# Side-chain replacements in a minibinder against a nuclear transport factor 2 family protein

The binder covers a helix and the neighboring loops and strands of a nuclear transport factor 2 family protein from Flavobacteriaceae. This surface mixes nonpolar, polar and charged side chains. All structures and binding changes described here come from computation, and none has been checked by experiment.

Target sequence: MNPKKVLAKKYFIAFHNGNINEVHSYLTEDCMVQYGIEKPIKAREFFKQTAVMISTLKFETRNFYTSPNSNKVLVDFSYTTPNTEKDTSKTIDAIDIISFDRNNKIKNITVIPNQ

Starting binder, 64 residues: QKRELFQKFRDFSDEKQIELFKEVTPDEESAIKNKQLLFGLFYFGIDGIDRKIIDDIFKIVEKL

A model of the two together, with the target as the first chain:
């Protein structure tokens, strides 16, 4: 299996389980998260802001895509939101683009929301 | 759209974010909870925060 694909799977499992220290072990110190075309934010800040809400989500991974000379892995997945007072649970499709440095650490995560 | 105001809000420190929410919520516990719900809405589509609270917080952010 492509080593970047294996690392992306490990990252995603750690992320699903809320193991934030393990998540950061896969990242460069200066790793950035980019939501769509918005200004990037440091991954440490993104996870600090979102960890509680991430823990309420259920994730399902469908596929991981890469090519032989790419530094990127695309993750096709969905997540299911919790019930709230305002709305019922819903399932949302998303794509992550995970970019690696030459030491096989994640340096960027681009999140492409449904649509 | 509210997306630009959300980005401006997310760039404040955690402490400033809570301070701003304290202006539009009854107490600090509610401020922390609604801050988390705002991020849940904008990043994950979790519809848990009152629309009125969203509107009030973004009116404050817009002036900063």
């Amino acid at each position: 299996m492509n080593p970047k694909k294996v690392l992306a799977k490990k990252y995603f499992i750690a992320f699903h389980n809320g193991n934030i220290n393990e998540v950061h072990s896969y990242l460069t110190e200066d790793c950035m998260v980019q939501y769509g075309i918005e200004k990037p934010i440091k991954a440490r800040e993104f996870f600090k802001q979102t960890a509680v809400m991430i823990s309420t989500l259920k994730f399902e991974t469908r596929n991981f895509y890469t090519s032989p000379n790419s530094n990127k892995v695309l993750v096709d997945f969905s997540y299911t939101t919790p019930n709230t007072e305002k709305d019922t649970s819903k399932t949302i499709d998303a794509i992550d683009i995970i970019s690696f440095d030459r030491n096989n650490k994640i340096k960027n995560i681009t999140v492409i929301p449904n649509q | 759209q509210k997306r630009e105001l959300f980005q401006k809000f997310r760039d404040f420190s955690d402490e400033k974010q809570i301070e701003l929410f304290k202006e539009v919520t009854p107490d600090e516990e509610s401020a922390i909870k609604n801050k988390q719900l705002l991020f849940g809405l904008f990043y994950f589509g979790i519809d848990g925060i009152d629309r009125k609270i969203i509107d009030d917080i973004f009116k404050i952010v817009e002036k900063l």

Every replacement is in the binder. Each variant is built from, and compared with, the best design so far.

## Variant 1

Phenylalanine 39 to asparagine is paired with isoleucine 49 to aspartate. Binder Phe39, in helix 3, rests against target Gln49, while binder Ile49, in a loop, grazes target Lys86. The pair is predicted to destabilize the complex greatly and is dropped. No reliable binding arrangement emerges, possibly because both positions lose nonpolar surface.

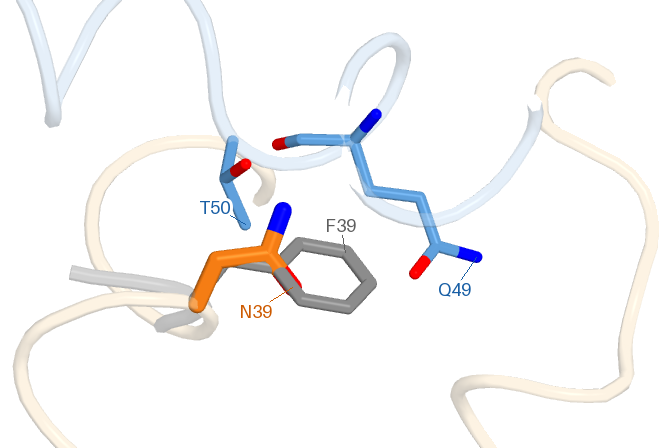
Phenylalanine 39 to asparagine, overlaid on the earlier pose near target Gln49 and Thr50, with the old side chain gray, the new one orange and target residues blue. Dashes in these pictures mark polar contacts in a single prediction; the discussion ignores those that don't recur across predictions.

## Variant 2

This variant changes phenylalanine 44 to tyrosine and glycine 45 to alanine. Phe44, in helix 3, fills a largely nonpolar pocket formed by target Thr50, Met53, Ile54, Leu57 and Tyr79. The backbone of Gly45, in the following loop, hydrogen-bonds to target Lys90. Severe destabilization is predicted, and the variant is discarded. Its placement is uncertain, but a buried hydroxyl or a less flexible turn could be responsible.

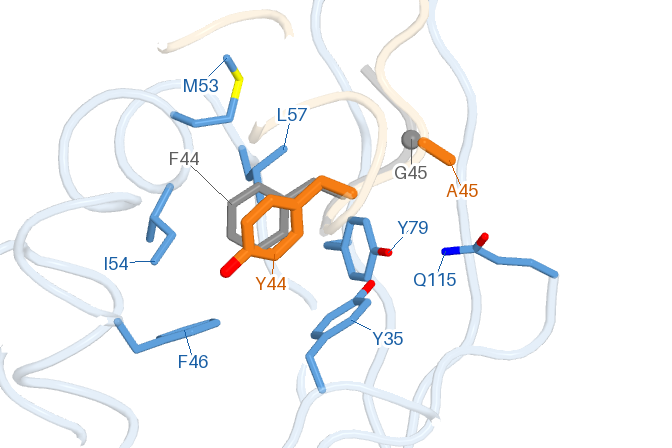
Phenylalanine 44 to tyrosine and glycine 45 to alanine, near target Met53, Ile54, Leu57 and Tyr79.

## Variant 3

Arginine 3 to methionine accompanies phenylalanine 42 to leucine. Arg3, in helix 1, forms a salt bridge with target Glu38, and Phe42, in helix 3, brushes target Tyr35. The replacements are predicted to destabilize the complex sharply and are not kept. The model cannot place the binder with confidence; losing the charge pair may contribute.

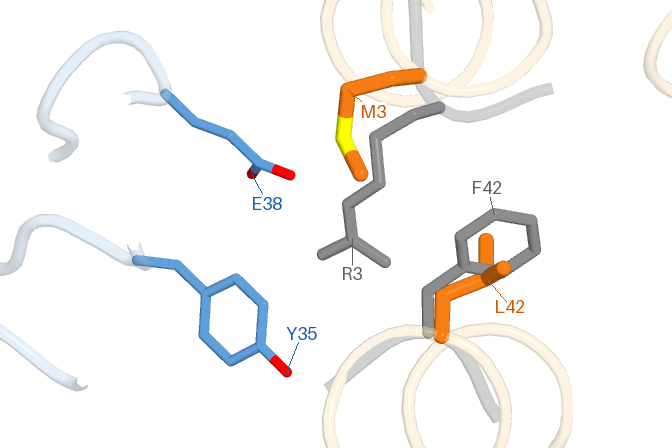
Arginine 3 to methionine and phenylalanine 42 to leucine, overlaid on the earlier pose beside target Tyr35 and Glu38.

## Variant 4

The replacements are tyrosine 43 to tryptophan and phenylalanine 44 to leucine. Tyr43 lies against target Tyr35, Phe46 and Thr50, next to the pocket holding binder Phe44. A large destabilization is predicted, so neither is retained. No dependable pose results, perhaps because enlarging one side chain and shrinking its neighbor spoils the fit.

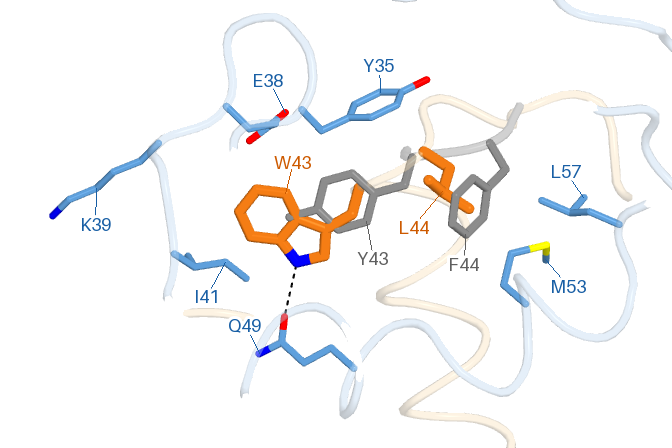
Tyrosine 43 to tryptophan and phenylalanine 44 to leucine, with target Tyr35, Ile41, Met53 and Leu57.

## Variant 5

Glutamine 36 to arginine is combined with isoleucine 46 to alanine. Gln36, in helix 3, contacts target Val52 and Met53, and loop residue Ile46 sits against target Met53, Leu57, Thr81 and Pro82. The variant is predicted to destabilize the complex greatly and is set aside. Its geometry is unresolved, although alanine probably leaves much of the isoleucine's space empty.

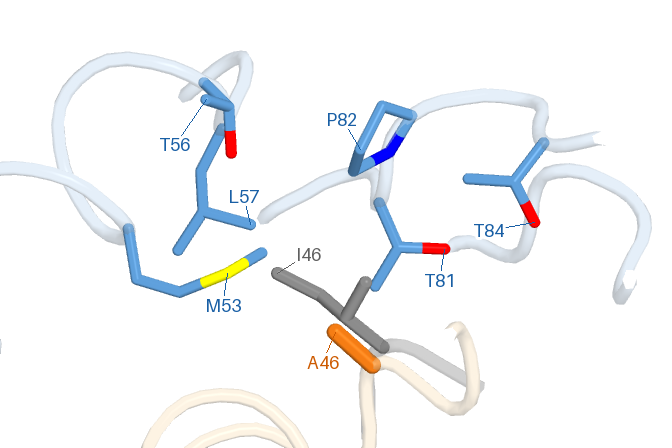
Isoleucine 46 to alanine, beside target Met53, Leu57, Thr81 and Pro82.

## Variant 6

Here the replacements are aspartate 14 to glutamate and phenylalanine 39 to tryptophan. Asp14, in helix 2, only just reaches target Lys48, and Phe39 contacts target Gln49. The pair is predicted to stabilize the complex, and this becomes the best design so far.

Glu14 forms a salt bridge with target Lys48 and touches target Gln49, while Trp39 spans target Ile41, Gln49 and Thr50. Binder Lys35 gains a hydrogen bond to target Gln49, and binder Tyr43 loses contact with target Thr50. The longer acid and the broader ring may both help, but their effects cannot be separated.

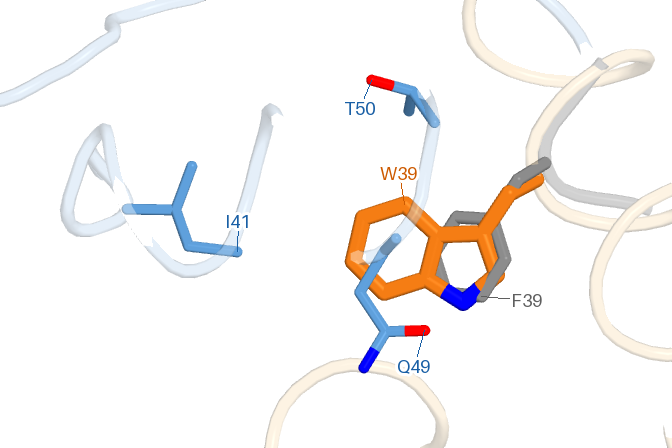
Phenylalanine 39 to tryptophan, with target Ile41, Gln49 and Thr50.

## Variant 7

Glutamine 36 to histidine is paired with aspartate 47 to asparagine. Gln36 now touches only target Val52. Loop residue Asp47 makes a backbone hydrogen bond to target Thr84, rests on target Lys86 and lies near the like charge of target Asp87. The prediction is a large destabilization, and the pair is dropped. With no trustworthy pose, the cause is unclear.

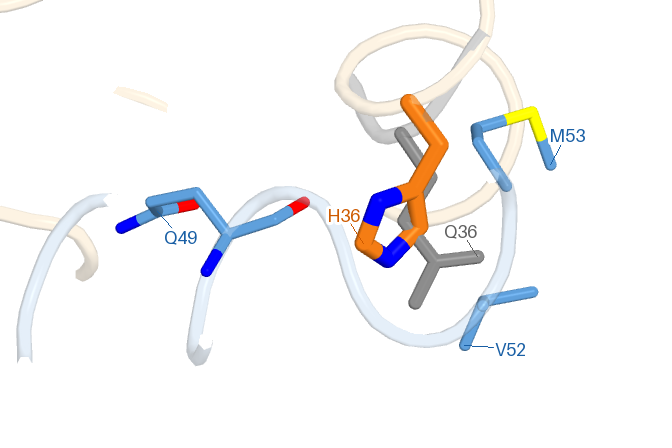
Glutamine 36 to histidine, overlaid on the earlier pose near target Gln49, Val52 and Met53.

## Variant 8

This variant changes arginine 3 to tryptophan and phenylalanine 44 to methionine. Arg3 pairs with target Glu38, while Phe44 fills its pocket and makes a backbone hydrogen bond to target Tyr79. The complex is predicted to be strongly destabilized, and the variant is rejected. The binder finds no well-defined position, plausibly through loss of the salt bridge, the rigid ring or both.

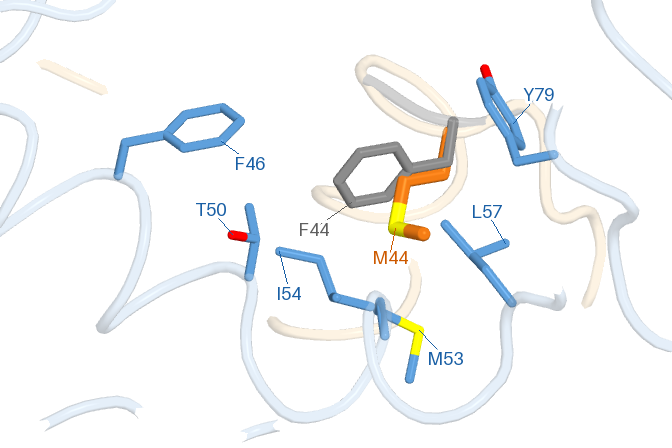
Phenylalanine 44 to methionine, overlaid on the earlier pose among target Thr50, Met53, Ile54, Leu57 and Tyr79.

## Variant 9

Leucine 37 to tyrosine accompanies glycine 48 to asparagine. Leu37, in helix 3, leans on target Met53, and loop residue Gly48 skims target Thr84 and Lys86. These replacements are predicted to destabilize the complex severely and are discarded. The modelled arrangement is unreliable, though the loop may need glycine's flexibility.

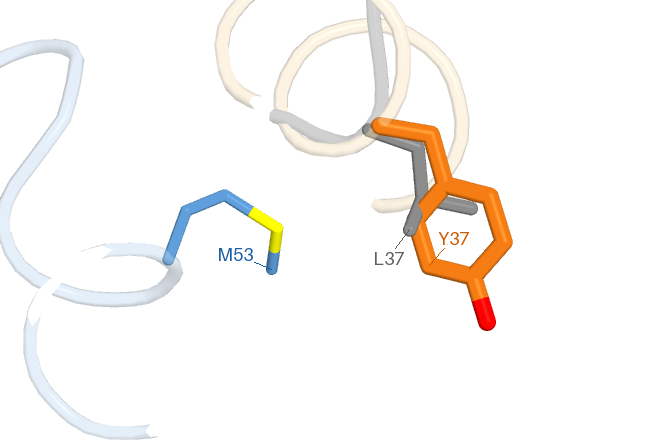
Leucine 37 to tyrosine, overlaid on the earlier pose next to target Met53.

## Variant 10

The replacements are glutamine 1 to asparagine and aspartate 47 to asparagine. Gln1 has no persistent target contact, and Asp47 sits by target Thr84, Lys86 and Asp87. The variant is predicted to stabilize the complex and becomes the best design so far.

Asn47 keeps the backbone bond to target Thr84 and, in place of the Lys86 contact, touches and hydrogen-bonds to target Asp87. Asn1 still has no steady partner. Relief of charge repulsion is a plausible reason, although position 47 is not tested alone and the same replacement fares badly in variant 7.

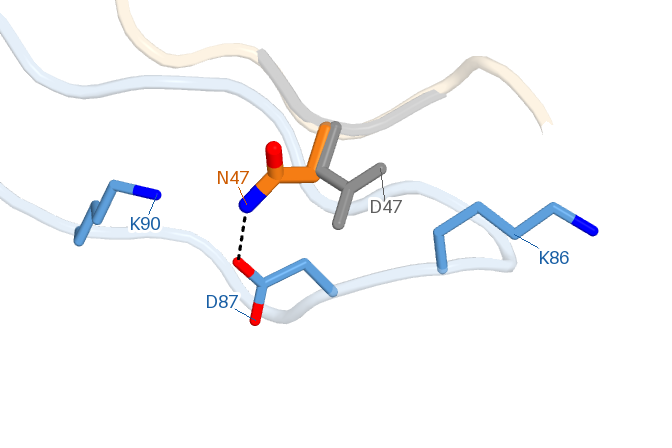
Aspartate 47 to asparagine, near target Lys86, Asp87 and Lys90.

## Variant 11

Phenylalanine 42 to asparagine is combined with aspartate 50 to asparagine. Phe42 lightly touches target Tyr35, as loop residue Asp50 does target Lys86. A large destabilization is predicted, and neither is kept. No credible pose is obtained, and such marginal contacts do not explain the loss.

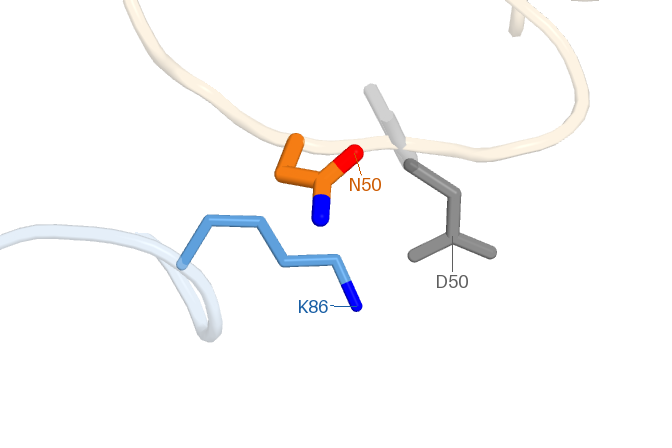
Aspartate 50 to asparagine, overlaid on the earlier pose beside target Lys86.

## Variant 12

This variant changes glutamine 7 to leucine and leucine 41 to tyrosine. Gln7, in helix 1, rests on target Glu38, while Leu41, in helix 3, has no lasting target contact. The pair is predicted to stabilize the complex and is carried forward as the best design so far.

Leu7 still touches target Glu38, and Tyr41 gains no steady partner, so the contacts do not account for the gain. Better packing within the binder is one possibility.

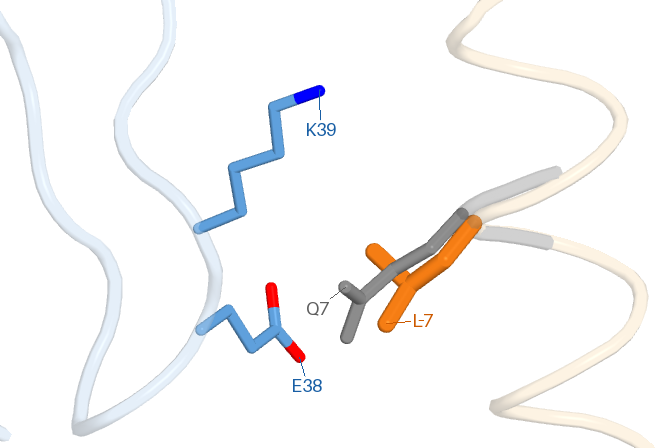
Glutamine 7 to leucine, with target Glu38 and Lys39.

## Variant 13

Leucine 7 to arginine is paired with isoleucine 46 to valine. Leu7 contacts target Glu38, and Ile46 contacts target Met53, Leu57, Thr81 and Pro82. The variant is predicted to destabilize the complex and is dropped.

Arg7 forms a salt bridge with target Glu38, and binder Asp11 gains one with target Lys39. However, Val46 no longer reaches target Leu57, and binder Arg3 loses a contact with target Tyr35. As with alanine in variant 5, a smaller residue at 46 may cost packing, here perhaps more than the charge pairs repay.

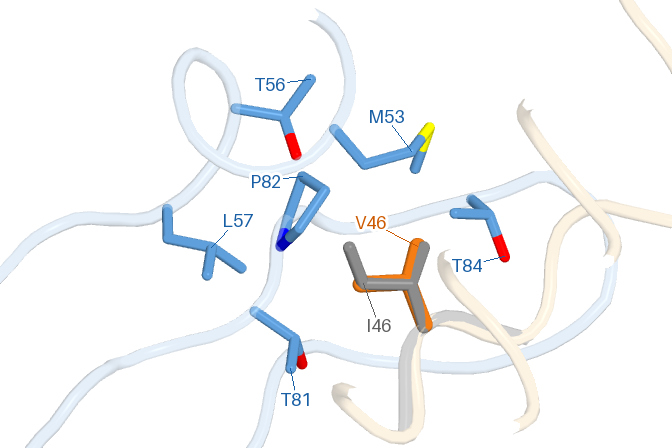
Isoleucine 46 to valine, near target Met53, Leu57, Thr81 and Pro82.

## Variant 14

The replacements are glutamine 36 to histidine and leucine 37 to tyrosine. The old side chains touch target Val52 and Met53, respectively. Predicted stability is essentially unchanged, and the best design so far stands.

His36 contacts both target residues, Tyr37 stays on target Met53, and binder Tyr43 gains a hydrogen bond to target Glu38. Both rings appear tolerated here, so the losses in variants 7 and 9 may depend on the accompanying replacements or the earlier background.

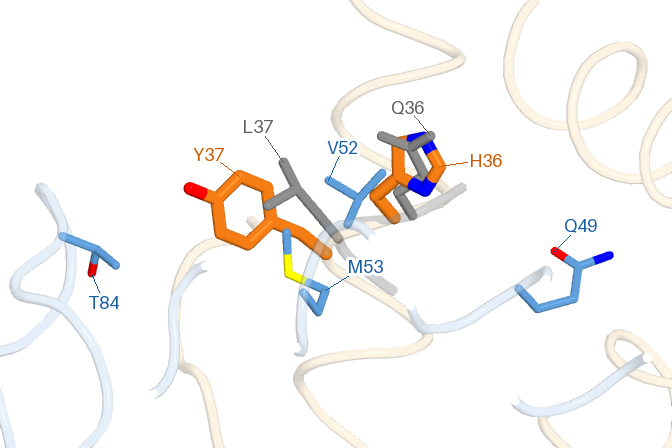
Glutamine 36 to histidine and leucine 37 to tyrosine, beside target Val52 and Met53.

## Variant 15

Glutamate 14 to lysine accompanies phenylalanine 44 to tyrosine. Glu14 pairs with target Lys48 and touches target Gln49, while Phe44 occupies the nonpolar pocket. The variant is predicted to destabilize the complex greatly and is rejected.

Lys14 pairs with target Glu45 instead. Tyr44 gains target Phe46 but loses target Met53 and the backbone bond to target Tyr79. Binder Lys35 and Gln36 also lose contacts. The reversed charge, the added hydroxyl or both may shift the binder along the target helix.

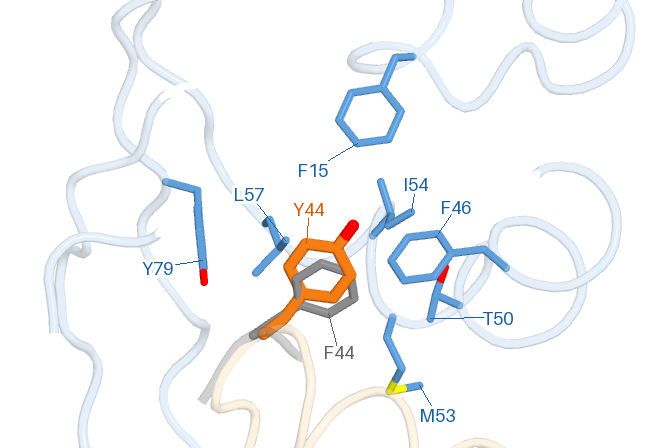
Phenylalanine 44 to tyrosine, among target Phe46, Thr50, Met53, Ile54, Leu57 and Tyr79.

## Variant 16

This variant changes tryptophan 39 to histidine and phenylalanine 44 to leucine. Trp39 covers target Ile41, Gln49 and Thr50, and Phe44 fills the adjacent pocket. Severe destabilization is predicted, and the pair is discarded.

His39 hydrogen-bonds to target Gln49 but reaches neither Ile41 nor Thr50. Leu44 keeps the backbone bond to target Tyr79 but loses packing against that residue and Thr50. Both smaller side chains probably bury less surface.

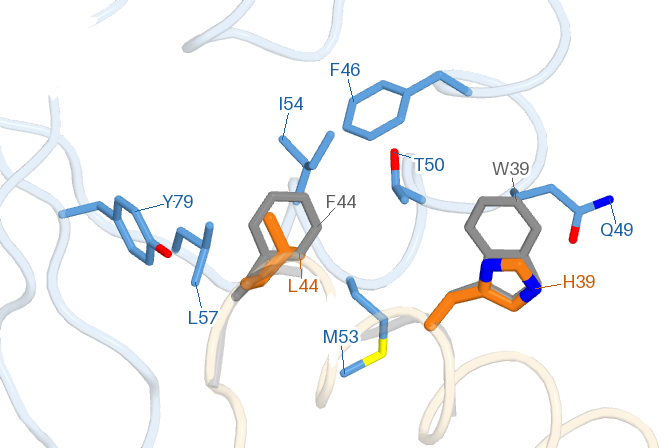
Tryptophan 39 to histidine and phenylalanine 44 to leucine, with target Gln49, Thr50, Met53, Leu57 and Tyr79.

## The resulting design

Variant 12 is the best overall, carrying Asn1, Leu7, Glu14, Trp39, Tyr41 and Asn47. It is predicted to form a much more stable complex than the starting binder, with a confidently modelled interface.

Final binder: NKRELFLKFRDFSEEKQIELFKEVTPDEESAIKNKQLLWGYFYFGINGIDRKIIDDIFKIVEKL

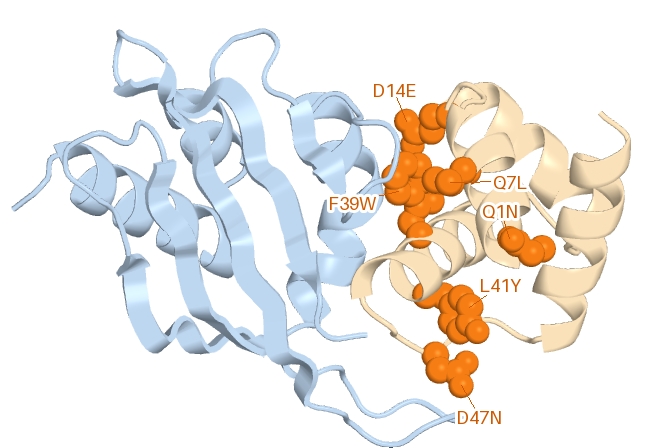
The whole final complex, with the target pale blue, the binder pale orange and side chains that differ from the start as orange spheres.

## What the predictions favor

The predictions favor a large nonpolar core on helix 3 and the following loop. Binder Phe44 fills the pocket around target Met53, Ile54, Leu57 and Tyr79, with branched Ile46 reaching target Leu57 and Pro82. Broad Trp39 covers target Ile41, Gln49 and Thr50, and aromatic Tyr43 meets target Tyr35 and Phe46.

Around this core, the favored binder matches the target's charges: Arg3 against target Glu38, Glu14 against target Lys48, and neutral Asn47 beside target Asp87. Positions 36 and 37 appear more permissive.

The predictions argue against replacing Phe44, shrinking positions 39 or 46, or removing those salt bridges. They also suggest caution with Phe42 and the loop glycines 45 and 48. Because every variant contains two replacements, each preference remains an inference.